# Side-chain edits in a minibinder against a Eubacterium Hpt domain

A phenylalanine lay among the helices of the chosen site on the target, an Hpt domain-containing protein from Eubacterium, in a hydrophobic patch bordered by charged residues. An 82-residue minibinder was edited against this surface. All structures and binding outcomes described here came from a predictive model, and none was measured.

Target sequence: MDILEGLGSIGIDLETVLQRFSNNAALLERFVLKFPKDETYDALKQAVADKDYERIEREAHTLKGTAANLGFDLLSERAAEMVEKVRRNDCADLEPVFEALSEEYGKIIAVIEGKG

Starting binder sequence: MPIARLEIVDVDRDDGGDFYFTVRVTRRIRDRDFSELVFIALAPSGEATIFGGRPADPYFALSARDRRRIRRFVASAAAALR

Structure prediction before any mutation:
Amino acid sequence: MDILEGLGSIGIDLETVLQRFSNNAALLERFVLKFPKDETYDALKQAVADKDYERIEREAHTLKGTAANLGFDLLSERAAEMVEKVRRNDCADLEPVFEALSEEYGKIIAVIEGKG
Amino acid sequence: MPIARLEIVDVDRDDGGDFYFTVRVTRRIRDRDFSELVFIALAPSGEATIFGGRPADPYFALSARDRRRIRRFVASAAAALR
């Protein structure tokens, strides 16, 4: 099973994201393989542990954009929820949203690195 | 919202001479920096294709000016690597 097929199996809409990458599966895969190297998730995890709300907003914002650009729409949605909660000063329930985000992130990483 | 900074965070090449850049695009919004990663394929011809930007979200929208700046940035970086 290739990486893109694995991503489809966890619910990523491959047809839509491939259209954005000129229907070039090799091109999409090349950028997807780089995703685990991005330090944003680890920075967000640390920011949540530190209750550093300004940093939570910045890192979740970055993850929202990067995930959307790669077609990781559920991950992007969880990151967007964190951004909105910080912006609304509604920070009491950030941890459950981060737990949901971490679960989706872990599924994506397991697919990508299972092929590595 | 104008781009405050562009940074190459990753680059590789294929056997055909194409470059594949990951660029951090940083904007200053309300005196704070916000970033995203944008992906660029640069052909040997100099043609650059940008994979990123979301027009409906002003934090991530890439204007025509933004896209021209990113293309020039990666073209310059590729020239330095050749």

That phenylalanine, target Phe31, was initially covered by binder Tyr20 and Phe39. The binder's third strand extended past target Asn69 and Thr62 toward Glu57, while aspartates on its first strand paired with target Arg30, Lys34 and Lys37. Each variant was made from, and compared with, the best design so far, called the template. Edits were carried forward only when a variant replaced it.

## 1. L37K

Binder Leu37, on the third strand, rested against target Asp38 and Thr66, with backbone hydrogen bonds to Thr66 and Asn69. Its replacement by lysine was expected to enhance affinity, and the variant became the template. The lysine formed salt bridges with target Asp38 and Glu39, and binder Arg24 also reached Glu39. Matching this acidic patch probably outweighed the loss of the Thr66 contacts.

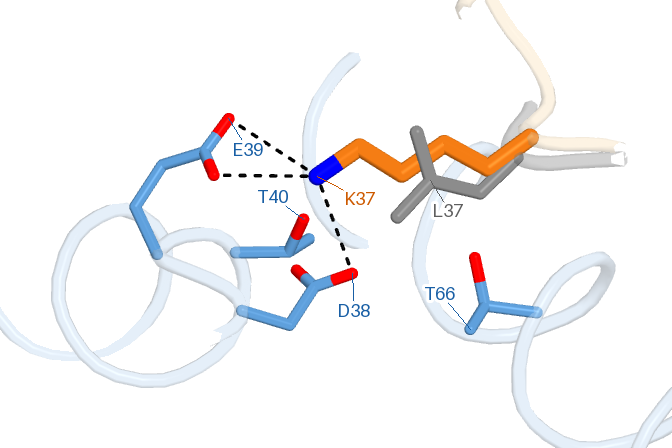
L37K near target Asp38, Glu39, Thr40 and Thr66, with the old side chain gray, the new one orange and target residues blue. These views use one predicted model apiece and draw its polar contacts as dashes; the discussion ignores those that don't recur across predictions.

## 2. K37R

The binder's new Lys37, paired with target Asp38 and Glu39, was changed to arginine. This variant was predicted to bind far more weakly. Arginine kept the bridge to Asp38 and contacted target Thr40 and Thr66, but lost Glu39. Positive charge alone seemed insufficient, perhaps because the broad guanidinium group fitted the acidic patch less well than lysine's compact amine.

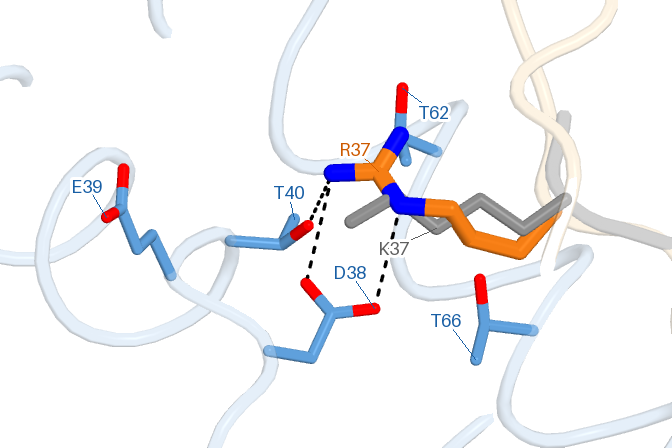
K37R beside target Asp38, Glu39, Thr40, Thr62 and Thr66.

## 3. A56T

Threonine replaced binder Ala56, a loop residue that only grazed target Lys64. Predicted affinity was essentially unchanged. The threonine found no lasting partner on the target, which suggested that its extra bulk and hydroxyl went unused.

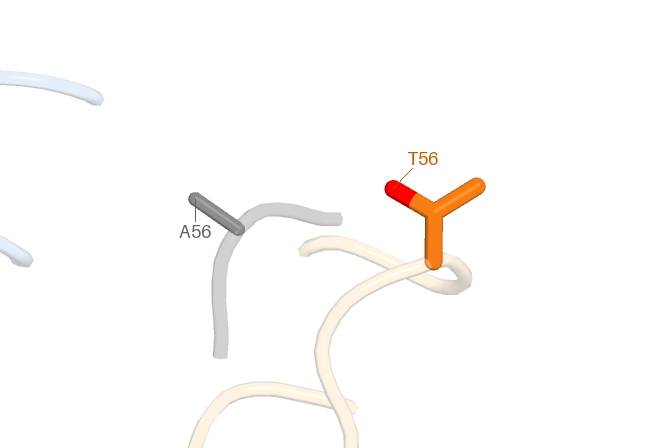
A56T, with the old binder laid onto the new pose and no target residue close enough to draw.

## 4. F21T

Binder Phe21, on the second strand and in marginal contact with target Phe31, became threonine. The edit was predicted to be harmless. Threonine remained just as peripheral, so the aromatic ring had probably contributed little to the interface.

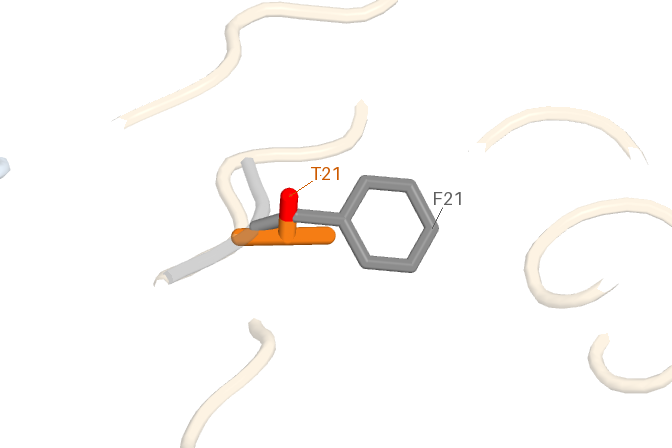
F21T, with no target residue near enough to be shown.

## 5. D10W

On the first strand, binder Asp10 formed salt bridges with target Lys34 and Lys37. Substituting tryptophan left the design about as likely to bind, by the model. The indole lay against target Lys37, and binder Lys37 gained contact with target Thr66. The new packing may have offset the lost charge pairing.

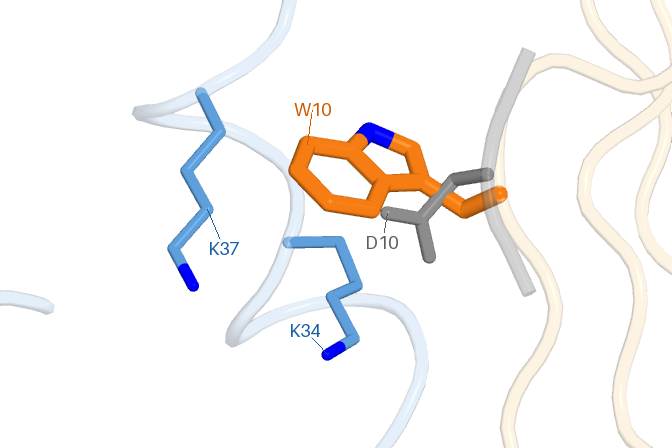
D10W next to target Lys34 and Lys37.

## 6. D10W and R24H

Tryptophan again replaced binder Asp10, the partner of target Lys34 and Lys37, while histidine replaced second-strand Arg24, the partner of target Glu39. Together the edits were expected to reduce affinity sharply. Trp10 now leaned on target Lys34, and His24 lost the salt bridge and scarcely reached target Thr62. Since D10W alone had been tolerated, the comparison implicated R24H, at least alongside Trp10. The shorter, mostly neutral histidine was presumably a poor match for glutamate.

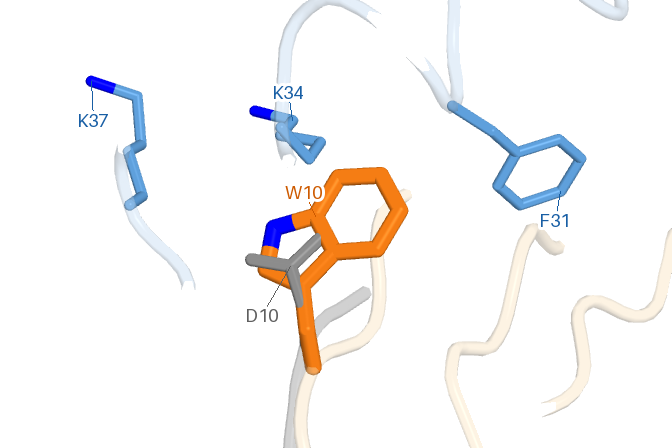
D10W with target Phe31, Lys34 and Lys37.

## 7. R32K and F39I

Lysine replaced binder Arg32, which paired with target Glu57, and isoleucine replaced binder Phe39, which nestled against target Phe31, Asn69 and Leu70. This combination of third-strand edits was predicted to be harmful. Lys32 preserved the salt bridge, whereas Ile39 touched target Phe21 and Phe31 but left Asn69 and Leu70. Binder Asp10 also lost its bridge to target Lys37. Altered hydrophobic packing was a possible cause, but neither edit was tested alone.

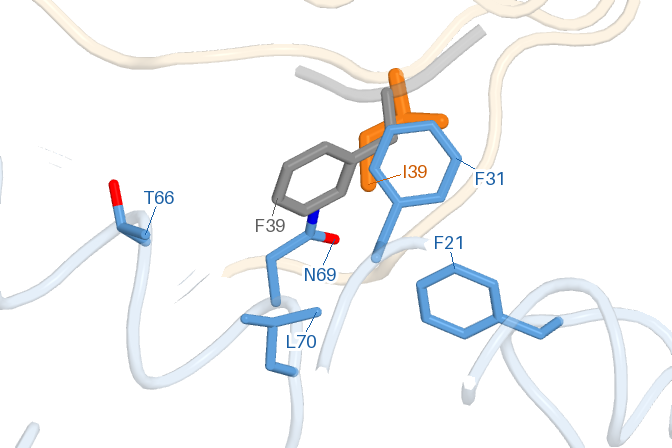
F39I among target Phe21, Phe31, Thr66, Asn69 and Leu70.

## 8. F51V

Binder Phe51, a loop residue lying against target Phe21 and Leu27, was shortened to valine. The variant was predicted to bind more tightly and became the template. Valine contacted target Phe21 and Phe31, and neighbouring binder Gly52 gained hydrogen bonding to target Arg20, including a link between their backbones. The smaller side chain may have let the loop settle closer while still covering the hydrophobic patch.

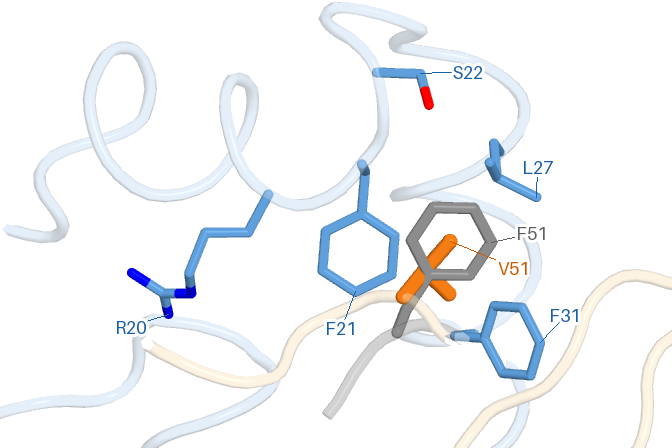
F51V with target Arg20, Phe21, Ser22, Leu27 and Phe31.

## 9. R32L

Binder Arg32, still bridged to target Glu57, was changed to leucine. No appreciable change in affinity was predicted. Leucine rested on target Glu54, while binder Arg30 took over the pairing with Glu57, albeit close to the like charge of target Arg87. This handover may have made Arg32 dispensable.

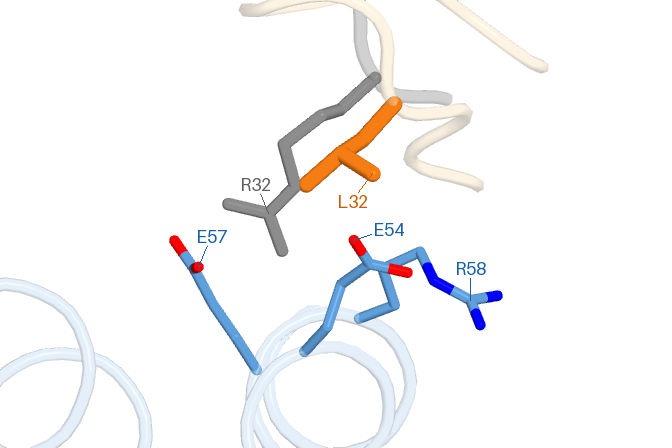
R32L near target Glu54, Glu57 and Arg58.

## 10. S35K and A41S

On the binder's third strand, Ser35, whose backbone hydrogen-bonded to target Thr62, became lysine, and Ala41, at the fringe of target Leu27, became serine. The pair was predicted to be harmless. Lys35 kept the backbone bond and Ser41 stayed marginal, suggesting that neither side chain mattered much to the target.

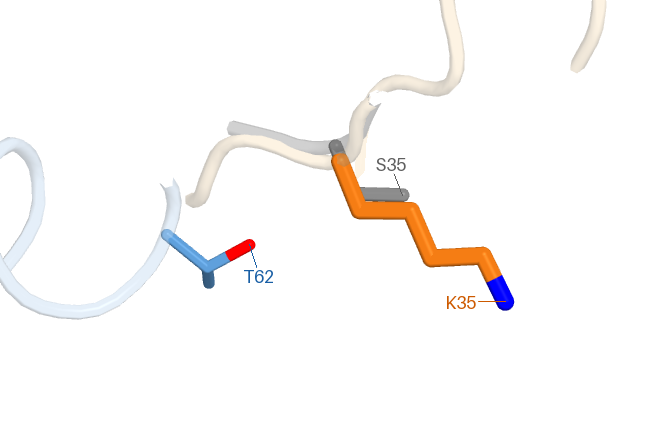
S35K beside target Thr62.

## 11. D10S and F39P

Serine replaced binder Asp10, which paired with target Lys34 and Lys37, and proline replaced binder Phe39, which contacted target Phe31, Asn69 and Leu70. By the model, binding was about as likely as before. Ser10 gave up the salt bridges, but Pro39 fitted against target Phe21, Phe31 and Asn69, and binder Ser35 and Glu36 gained hydrogen bonds to target Thr62 and Asn69, respectively. Gains and losses may have cancelled, although the separate effects remained unknown.

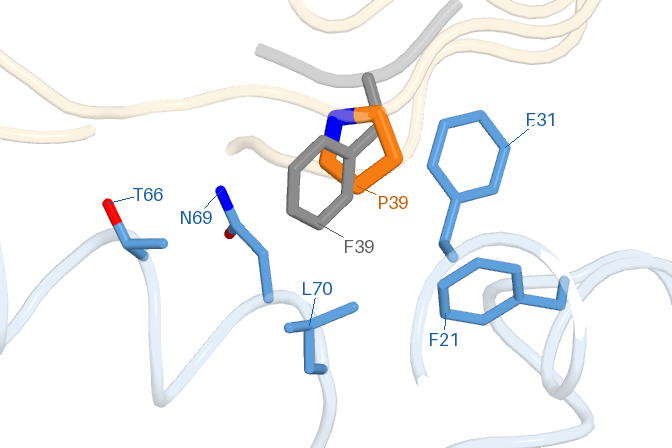
F39P among target Phe21, Phe31, Thr66, Asn69 and Leu70.

## 12. I40N

Binder Ile40, a third-strand residue that hardly met target Phe31, became asparagine. Weaker binding was predicted. Asparagine was equally peripheral, but binder Asp10 lost its bridge to target Lys37, and binder Tyr59 left target His61 and Lys64. The local contacts did not explain the result; a polar residue may have unsettled the binder's own packing.

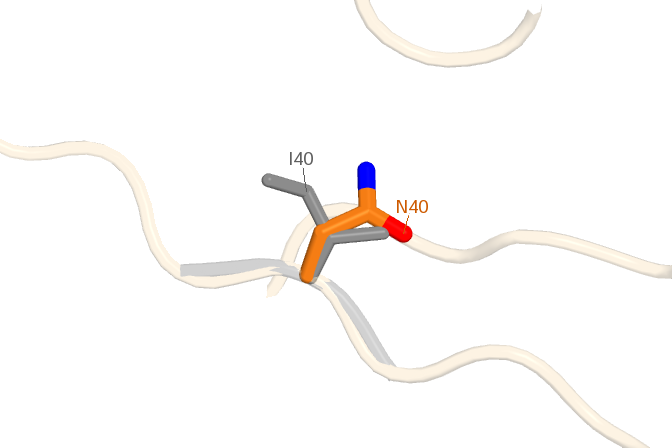
I40N, with no target residue within drawing distance.

## 13. Y59W

Tryptophan replaced binder Tyr59, a loop residue that touched target His61 and Lys64 and hydrogen-bonded to the latter. The edit was expected to leave affinity much the same. Trp59 made no persistent target contact, while binder Asp57 formed a salt bridge with Lys64, possibly in compensation.

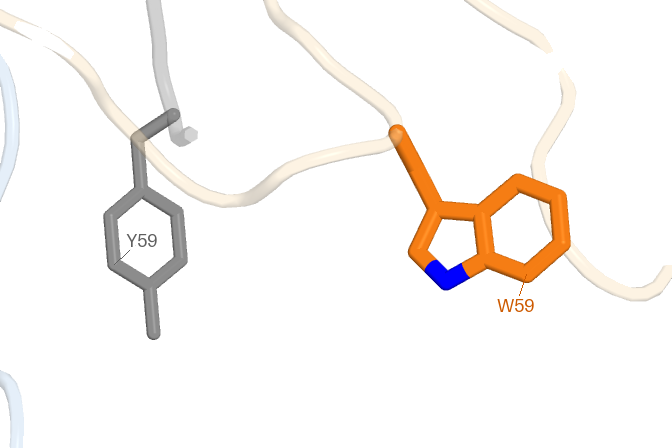
Y59W, with the old binder superimposed on the new pose and no target residue close enough to show.

## 14. F60W

The adjacent binder residue, Phe60, lay over target Gly65 and Asn69 and was enlarged to tryptophan. The predicted effect was neutral. The indole instead packed against target His61 and hydrogen-bonded to it, apparently trading one set of contacts for another of similar value.

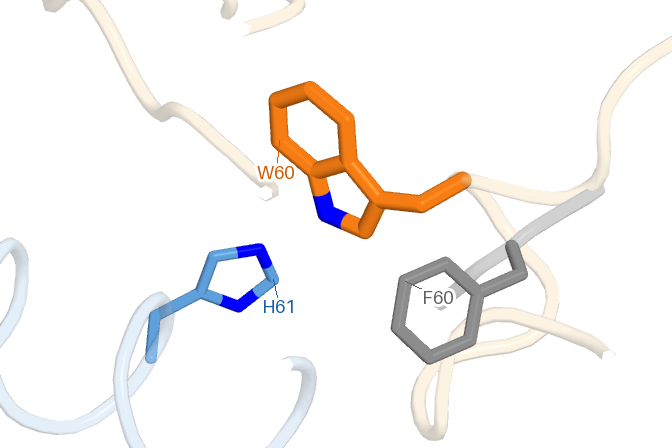
F60W beside target His61, with the old binder laid onto the new pose.

## 15. S35N

Binder Ser35, linked through its backbone to target Thr62, was changed to asparagine. The variant was predicted to bind about as tightly as the template. The bond persisted, as it had with lysine, consistent with a contact that depended on the strand's placement more than on its side chain.

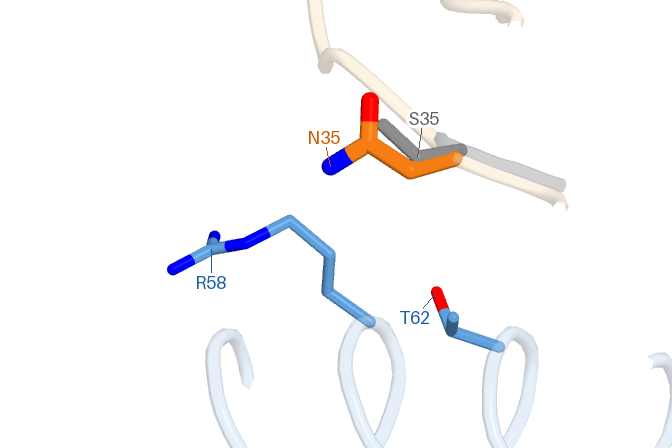
S35N near target Arg58 and Thr62.

## 16. Y20F

Binder Tyr20, on the second strand, covered target Leu27, Arg30 and Phe31 and made a backbone hydrogen bond with Lys34. Removing its hydroxyl was predicted to be harmless. Phenylalanine retained all these contacts, so the ring appeared sufficient for this largely hydrophobic surface.

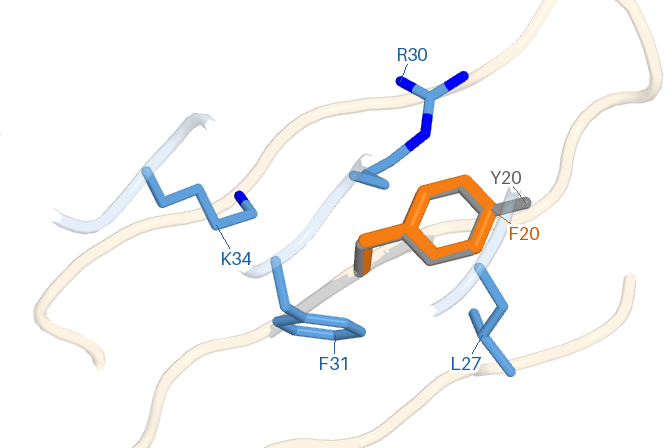
Y20F against target Leu27, Arg30, Phe31 and Lys34.

## 17. D10Q

Glutamine replaced binder Asp10 opposite its salt-bridge partners, target Lys34 and Lys37. This variant was less likely to bind, by the model. Gln10 merely rested on Lys34; farther away, binder Val51 left target Phe31 and binder Gly52 lost its hydrogen bonds to target Arg20. Lost charge could not be the whole explanation, since variants with tryptophan or serine here had been tolerated. The loosened loop may have contributed.

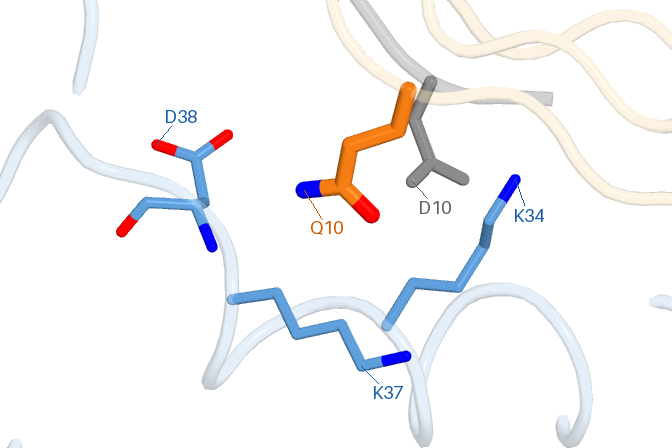
D10Q with target Lys34, Lys37 and Asp38.

## 18. G53Y and R54V

In the binder's loop, Gly53, which skimmed target Arg20 and Asn69, became tyrosine, and Arg54 became valine. Arg54 had paired with target Asp73 but also pressed against the like-charged target Arg20. The combination was expected to enhance affinity and became the template. Tyr53 remained marginal, whereas Val54 lay against target Arg20 and Ala68 and formed a backbone hydrogen bond to Asn69. Binder Ser35 and Ala56 added backbone bonds to target His61 and Lys64, respectively. Relief of charge repulsion plausibly helped the loop settle, although neither edit could be credited alone.

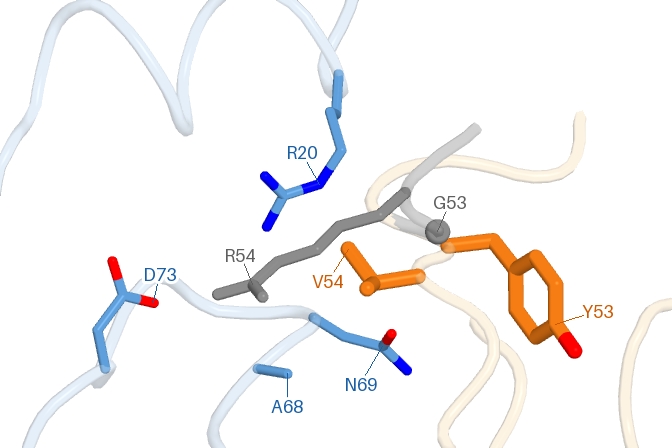
R54V and G53Y near target Arg20, Ala68, Asn69 and Asp73.

## The resulting design and the preferences of the site

The best design was variant 18, which carried L37K, F51V, G53Y and R54V. It was predicted to bind far more tightly than the starting binder, and its interface was modelled with confidence.

Final binder sequence: MPIARLEIVDVDRDDGGDFYFTVRVTRRIRDRDFSEKVFIALAPSGEATIVGYVPADPYFALSARDRRRIRRFVASAAAALR

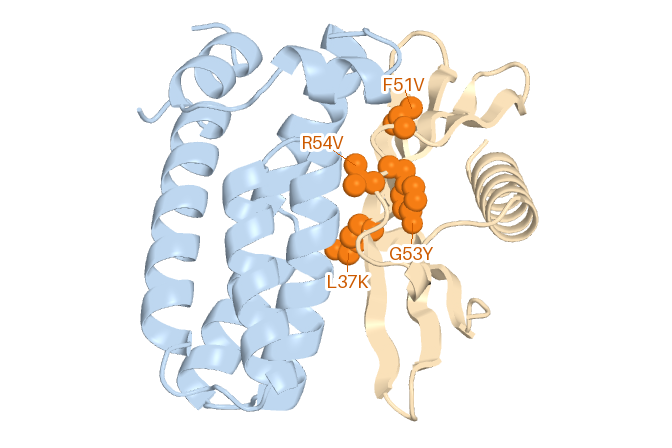
The whole final complex, with the target pale blue, the binder pale orange and side chains that differ from the start as orange spheres.

The predictions favored specific positive side chains opposite target Asp38 and Glu39: lysine at binder position 37 and arginine at 24. Over the hydrophobic patch around target Phe31, they favored a compact valine at binder position 51 and accepted either tyrosine or phenylalanine at 20. Binder Phe39 completed this cover, although proline was tolerated there in one combination. Binder Asp12, facing target Arg30 and Lys34, and binder Phe34, against target Glu57, Arg58 and His61, also formed part of the interface but were never varied.

Beside target Arg20, the predictions favored the uncharged binder pair Tyr53 and Val54, in a loop whose backbone could hydrogen-bond to the target. Binder positions 21, 32, 35, 41, 56, 59 and 60 each accepted a substitution without predicted gain, and nothing tried at position 10 improved on aspartate. The binder residues to avoid, by the model, were arginine at 37, asparagine at 40, glutamine at 10, histidine at 24 alongside Trp10, and the combination of Lys32 with Ile39.